# Designing a minibinder for IscX

The target is IscX, an Fe-S assembly protein from Chloroflexota. The sequence used here may be one domain of it.

Target sequence: MADPLYWDDAYPIALLLRTAHPNVADPTTLDLNLLRDWVIGLDGFSDDRDAWPVEWLERIQMEWVELL

Starting binder, 81 residues: SEEEKEELKEKLLLIIRTLLKLLRMLKEKYKDDPDNEGAKKLMEEVARRIKIKLEIVEEIDGEDKELIKFKEDFKEVMAQN

The site is mostly helical and rich in acidic side chains. Target residues Glu55, Glu58, Glu63 and Glu66 lie alongside Arg59 and the nonpolar Met62 and Val65. Nearby are Thr28 and the loop residues Asp26 and Leu68.

Every structure and binding effect described here is computed rather than measured. Each candidate changes the binder and is compared with its parent, the best design so far.

## Leucine 19 to valine

The leucine 19 to valine mutant is classed as strongly affinity-reducing in the prediction. In the parent, Leu19 of helix 1 rests against the target's Val65, but the candidate cannot be placed reliably on the target. Valine is shorter and less suited to helices, so it may fail to fill this nonpolar contact.

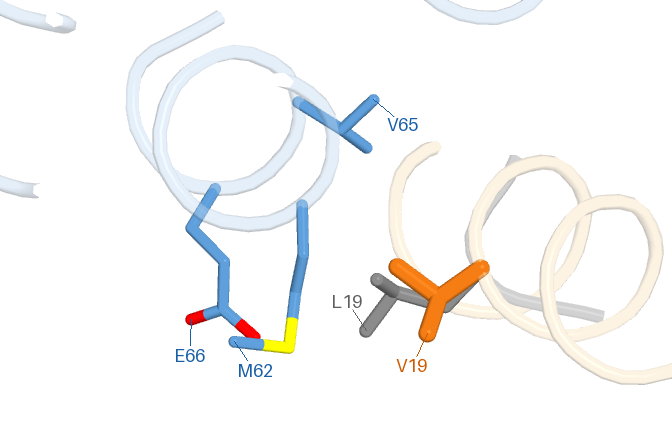
Leucine 19 to valine near target Met62, Val65 and Glu66, with the old side chain gray, the new one orange and target residues blue. The close-ups each come from a single predicted structure, whose polar contacts are dashed; some don't hold up in repeat predictions, and the text doesn't count them.

## Leucine 19 to glutamine

For the leucine 19 to glutamine variant, predicted affinity declines. Its binding position is also uncertain. Glutamine has the reach that valine lacks, but offers a polar amide to the target's Val65. Together, these candidates suggest that both length and nonpolar character matter here.

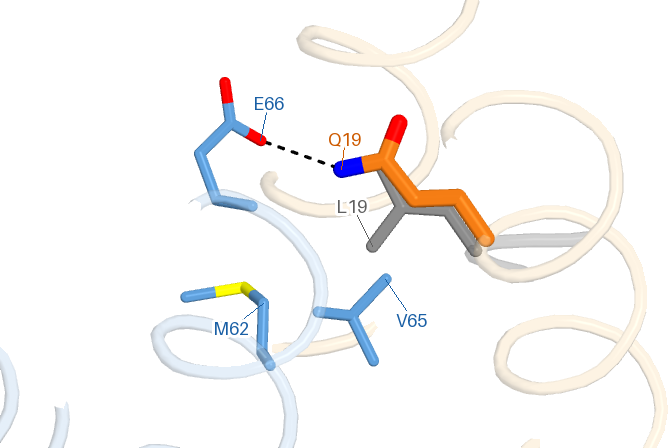
Leucine 19 to glutamine beside target Met62, Val65 and Glu66.

## Isoleucine 15 to asparagine

With isoleucine 15 changed to asparagine, the binder is expected to grip the target less well. Ile15, in helix 1, lies against the target's Glu66, and no dependable complex emerges without it. Even glutamate has a hydrocarbon stem, which the polar asparagine probably covers poorly.

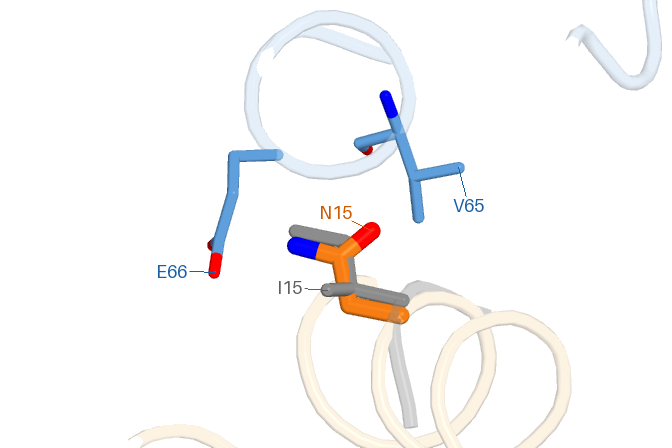
Isoleucine 15 to asparagine near target Val65 and Glu66.

## Tyrosine 30 to phenylalanine

If tyrosine 30 becomes phenylalanine, affinity is predicted to decrease. Tyr30 of helix 1 both touches the target's Glu58 and hydrogen-bonds to it. The candidate's placement is unresolved, but since only the hydroxyl is removed, losing that hydrogen bond is the likely cause.

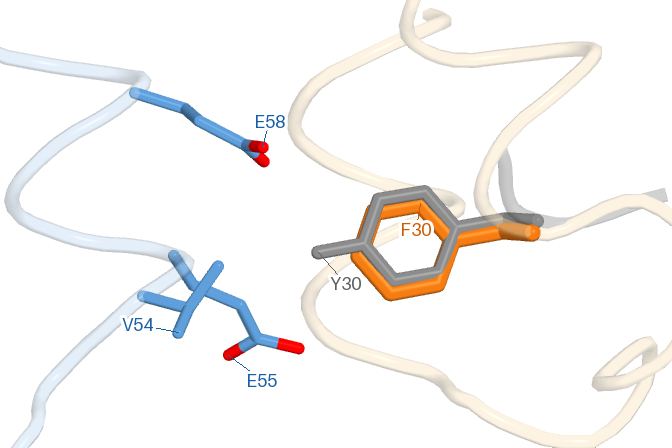
Tyrosine 30 to phenylalanine near target Val54, Glu55 and Glu58.

## Leucine 19 to phenylalanine, leucine 22 to isoleucine, tyrosine 30 to leucine and valine 46 to tryptophan

Applied together, these changes are predicted to be highly detrimental to binding. Besides altering the Val65 and Glu58 contacts already described, they reshape Leu22, which meets target Thr28 and Met62, and Val46 of helix 2, which also meets Met62. No trustworthy arrangement results. The new rings may crowd the interface, although no single change can be blamed.

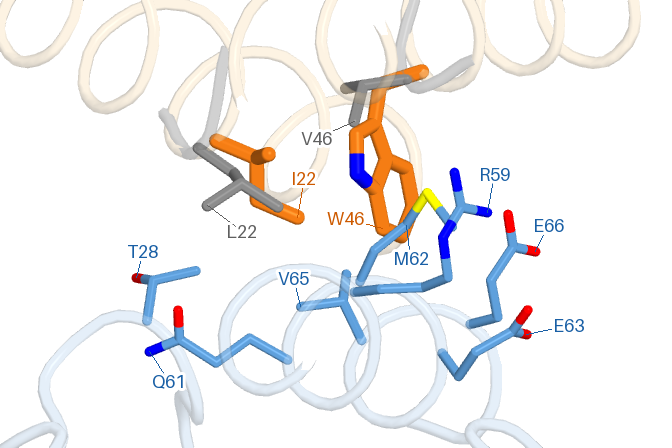
Leucine 22 to isoleucine and valine 46 to tryptophan, overlaid on the earlier design's pose near target Thr28, Met62 and Val65.

## Arginine 49 to leucine

For arginine 49 to leucine, modelled binding deteriorates sharply relative to the parent. Arg49 of helix 2 leans on the target's Met62 and forms salt bridges with its Glu63 and Glu66. The candidate finds no clear position. Leucine removes a like charge near target Arg59, but losing the salt bridges probably costs much more.

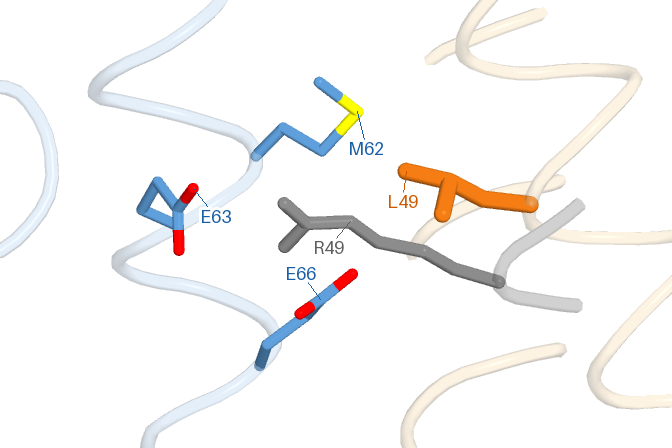
Arginine 49 to leucine beside target Met62, Glu63 and Glu66.

## Leucine 19 to valine, lysine 29 to arginine, leucine 42 to valine and arginine 49 to lysine

This mutant falls in the strongly affinity-reducing class by prediction. In the parent, Lys29 pairs with target Glu58, while Leu42 lies across target Glu58, Arg59 and Met62. The candidate keeps its charges but shortens two leucines, and its complex is poorly defined. Valine at 19 is already costly alone, so we learn little about the other changes.

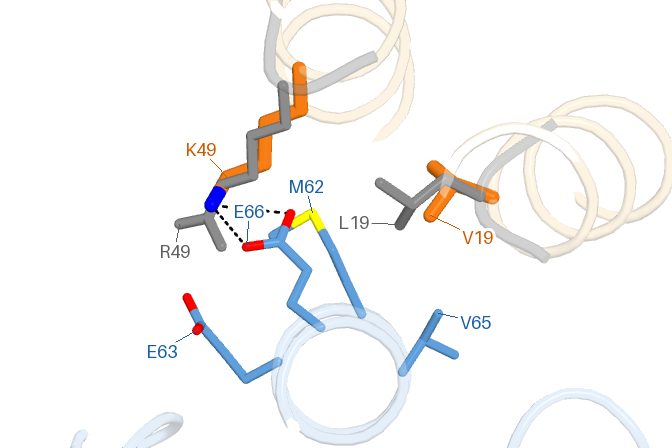
Arginine 49 to lysine and leucine 19 to valine near target Met62, Glu63, Val65 and Glu66.

## Lysine 53 to arginine

For the lysine 53 to arginine variant, computed affinity declines steeply. Lys53 of helix 2 forms a salt bridge with the target's Glu66, whereas the candidate has no reliable bound structure. Arginine keeps the charge, so the contacts do not explain the loss, though its bulkier tip may fit poorly.

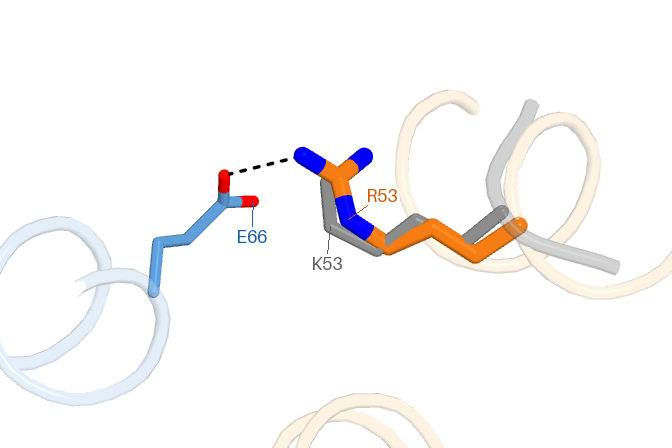
Lysine 53 to arginine beside target Glu66.

## Alanine 39 to lysine

With alanine 39 changed to lysine, the predicted grip is about the same. Ala39 of helix 2 only grazes the target's Glu55, while lysine reaches its Glu58 to form a salt bridge. That glutamate already pairs with the binder's Lys29 and Tyr30, so another partner may add little. The parent is retained.

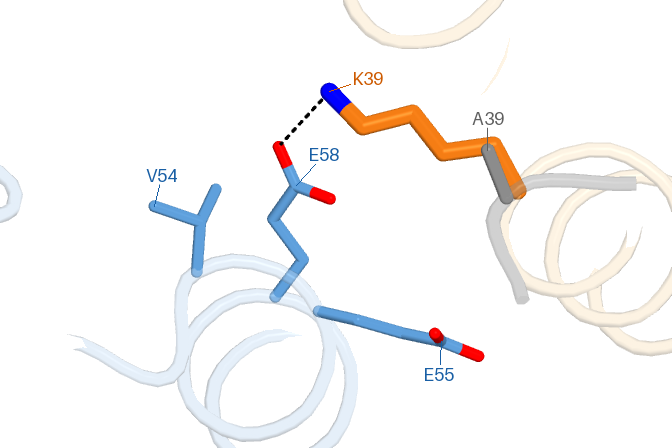
Alanine 39 to lysine near target Val54, Glu55 and Glu58.

## Lysine 29 to tyrosine, alanine 39 to asparagine, leucine 42 to glutamine and valine 46 to methionine

When these changes are combined, affinity is expected to decrease greatly. They remove the charge that pairs with target Glu58, put amides at positions 39 and 42, and lengthen a side chain facing target Met62. The candidate's placement is uncertain. Lost charge pairing and poorer nonpolar packing are both plausible causes.

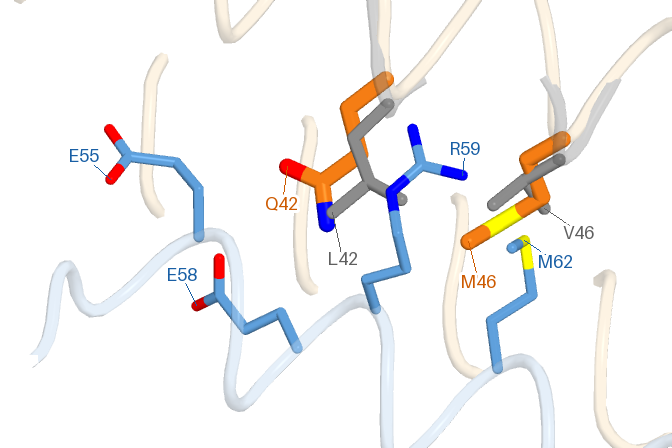
Leucine 42 to glutamine and valine 46 to methionine, overlaid on the earlier design's pose near target Glu58, Arg59 and Met62.

## Lysine 29 to asparagine, leucine 42 to glutamine, glutamate 45 to tyrosine and lysine 53 to arginine

Applied to the parent, this set is predicted to be very detrimental to binding. It again disturbs the Lys29 and Leu42 contacts, and puts a ring where Glu45 of helix 2 touches target Met62. No convincing complex forms in the model. Arginine at 53 causes a large loss alone and could account for this one.

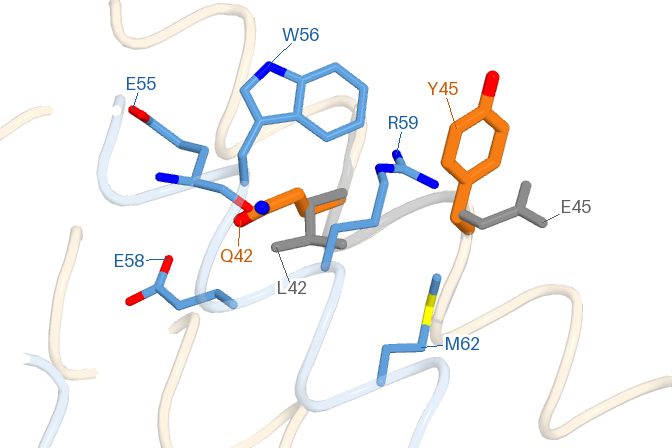
Leucine 42 to glutamine and glutamate 45 to tyrosine, overlaid on the earlier design's pose near target Glu58, Arg59 and Met62.

## Threonine 18 to isoleucine

For threonine 18 to isoleucine, predicted binding improves greatly over the parent. Thr18 of helix 1 contacts the target's Val65 and Leu68, whereas isoleucine keeps Val65 and meets Asp26 in place of Leu68. Both side chains are branched, but isoleucine is larger and has no hydroxyl, so it probably fills the space beside Val65 better.

Elsewhere, the binder's Lys21 gains a hydrogen bond to target Thr28, while its Met25 largely withdraws from that residue. This candidate becomes the parent.

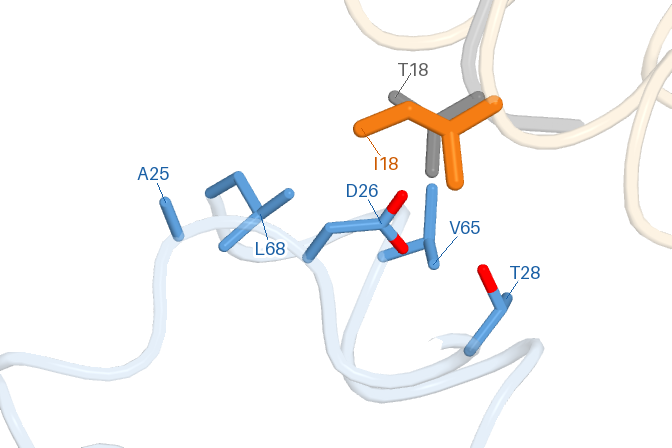
Threonine 18 to isoleucine among target Asp26, Val65 and Leu68.

## Lysine 11 to arginine, leucine 22 to phenylalanine, methionine 25 to lysine and lysine 41 to arginine

This mutant is classed as affinity-enhancing in the prediction. Phe22 keeps leucine's contacts with target Thr28 and Met62 and extends to Glu58 and Gln61. Lys25 hydrogen-bonds to the backbone of Thr28, which methionine only brushed, while Lys21 loses its own hydrogen bond to that residue. Arg11, like the lysine before it, bonds to the backbone of target Leu68, and position 41 still just skims target Arg59.

The broader ring and the new backbone bond are plausible sources of the gain, but neither is tested alone. All four changes carry forward into the new parent.

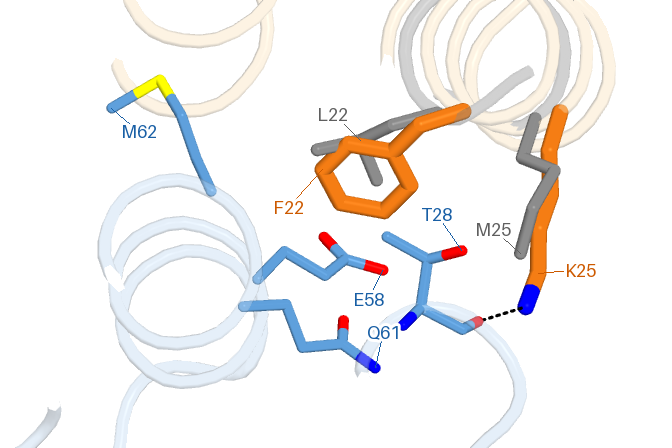
Leucine 22 to phenylalanine and methionine 25 to lysine near target Thr28, Glu58, Gln61 and Met62.

## Lysine 21 to leucine, lysine 25 to glycine, leucine 26 to phenylalanine and arginine 41 to methionine

For this variant, modelled affinity declines markedly. Position 21 loses its salt bridge with target Asp26, and position 25 loses its bond to the Thr28 backbone. Phe26 touches target Glu58 as leucine did, and position 41 remains marginal. The lost polar contacts are the likeliest explanation, and glycine may also loosen helix 1.

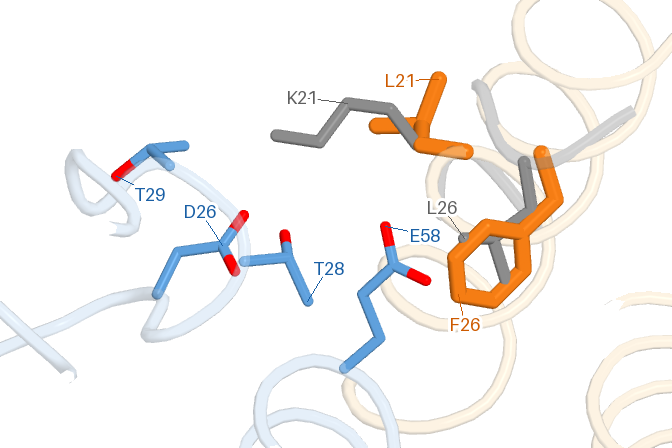
Lysine 21 to leucine and leucine 26 to phenylalanine near target Asp26, Thr28 and Glu58.

## Leucine 20 to isoleucine, arginine 41 to lysine, valine 46 to leucine and glutamate 72 to lysine

With these changes, the binder is expected to hold the target about as well as before. Position 20 in helix 1 and position 72 in helix 3 make no lasting target contact, and position 41 hardly reaches target Arg59. Leu46 preserves valine's contact with target Met62, suggesting room for a slightly larger nonpolar group. The parent stays.

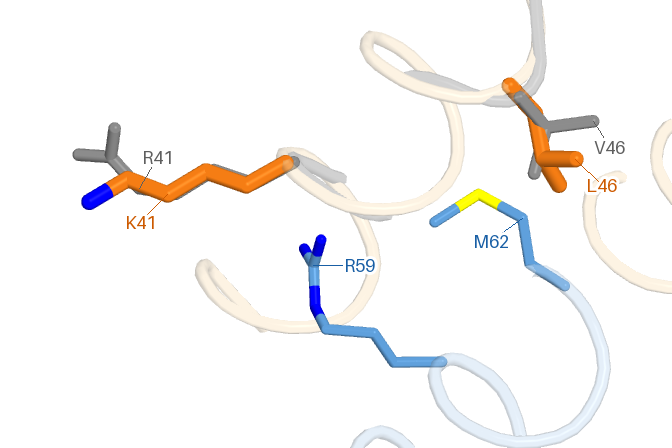
Valine 46 to leucine and arginine 41 to lysine near target Arg59 and Met62.

## Glutamate 63 to lysine

If the binder's glutamate 63 becomes lysine, predicted affinity stays roughly level. Neither side chain engages the target from this loop position. Added positive charge seems to offer little without a partner nearby, even against an acidic target, and the change is not kept.

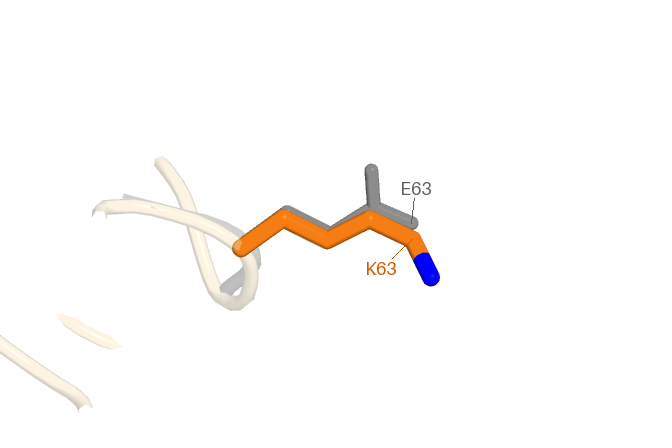
Glutamate 63 to lysine in the binder, with no target residue close enough to draw.

## Arginine 41 to leucine

Applied to the parent, arginine 41 to leucine is predicted to be neutral for binding. Both side chains make only glancing contact with the target's Arg59 from helix 2, which may be why removing the like charge makes little difference. The parent is unchanged.

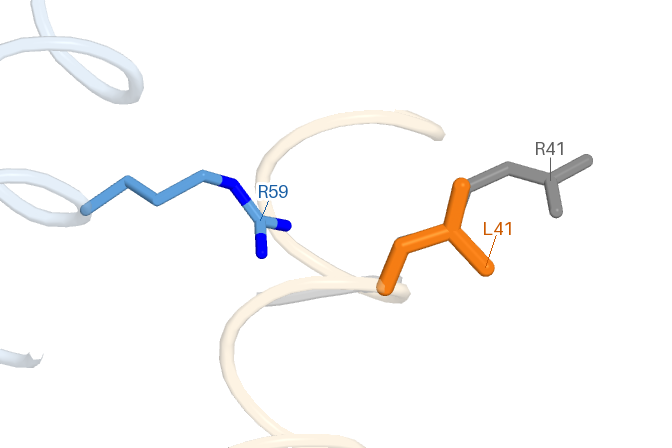
Arginine 41 to leucine beside target Arg59.

## The final design and what IscX asks of a binder

The best design carries Arg11, Ile18, Phe22, Lys25 and Arg41. Its interface is modelled with confidence, and its predicted binding is far better than that of the starting binder.

Final sequence: SEEEKEELKERLLLIIRILLKFLRKLKEKYKDDPDNEGAKRLMEEVARRIKIKLEIVEEIDGEDKELIKFKEDFKEVMAQN

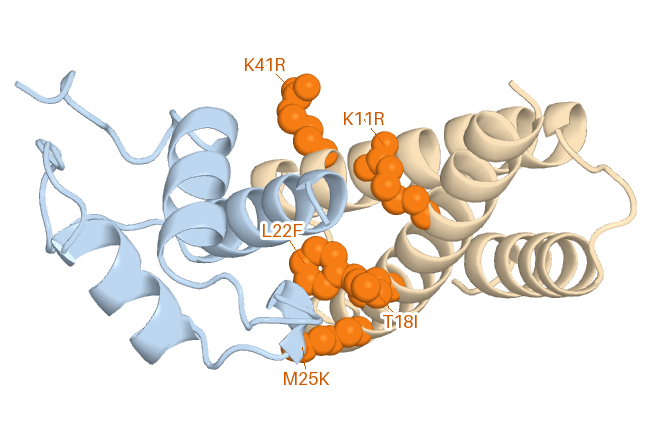
The final complex, with the target pale blue, the binder pale orange and side chains that differ from the start as orange spheres.

The predictions favor a nonpolar center surrounded by well-placed positive charges and hydrogen-bond donors. The binder's Ile18 and Leu19 cover target Val65, with Ile15 against target Glu66. Its Phe22, Leu42 and Val46 gather around target Met62, and leucine also appears acceptable at 46.

Around that center, the favored design pairs Lys21 with target Asp26, Lys29 and the Tyr30 hydroxyl with Glu58, Arg49 with Glu63 and Glu66, and Lys53 with Glu66. The binder's Arg11 and Lys25 bond to the target backbone. Support is firmest at binder positions 15, 18, 19, 30, 49 and 53, where single changes shift the outcome.

The predictions argue against polar replacements at 15 or 19, shortening Leu19, removing the Tyr30 hydroxyl or the Arg49 charge, and treating arginine as equivalent to Lys53. They give no reason to add positive charge at binder positions 39 or 63, and position 41 appears tolerant of either a charged or a nonpolar side chain.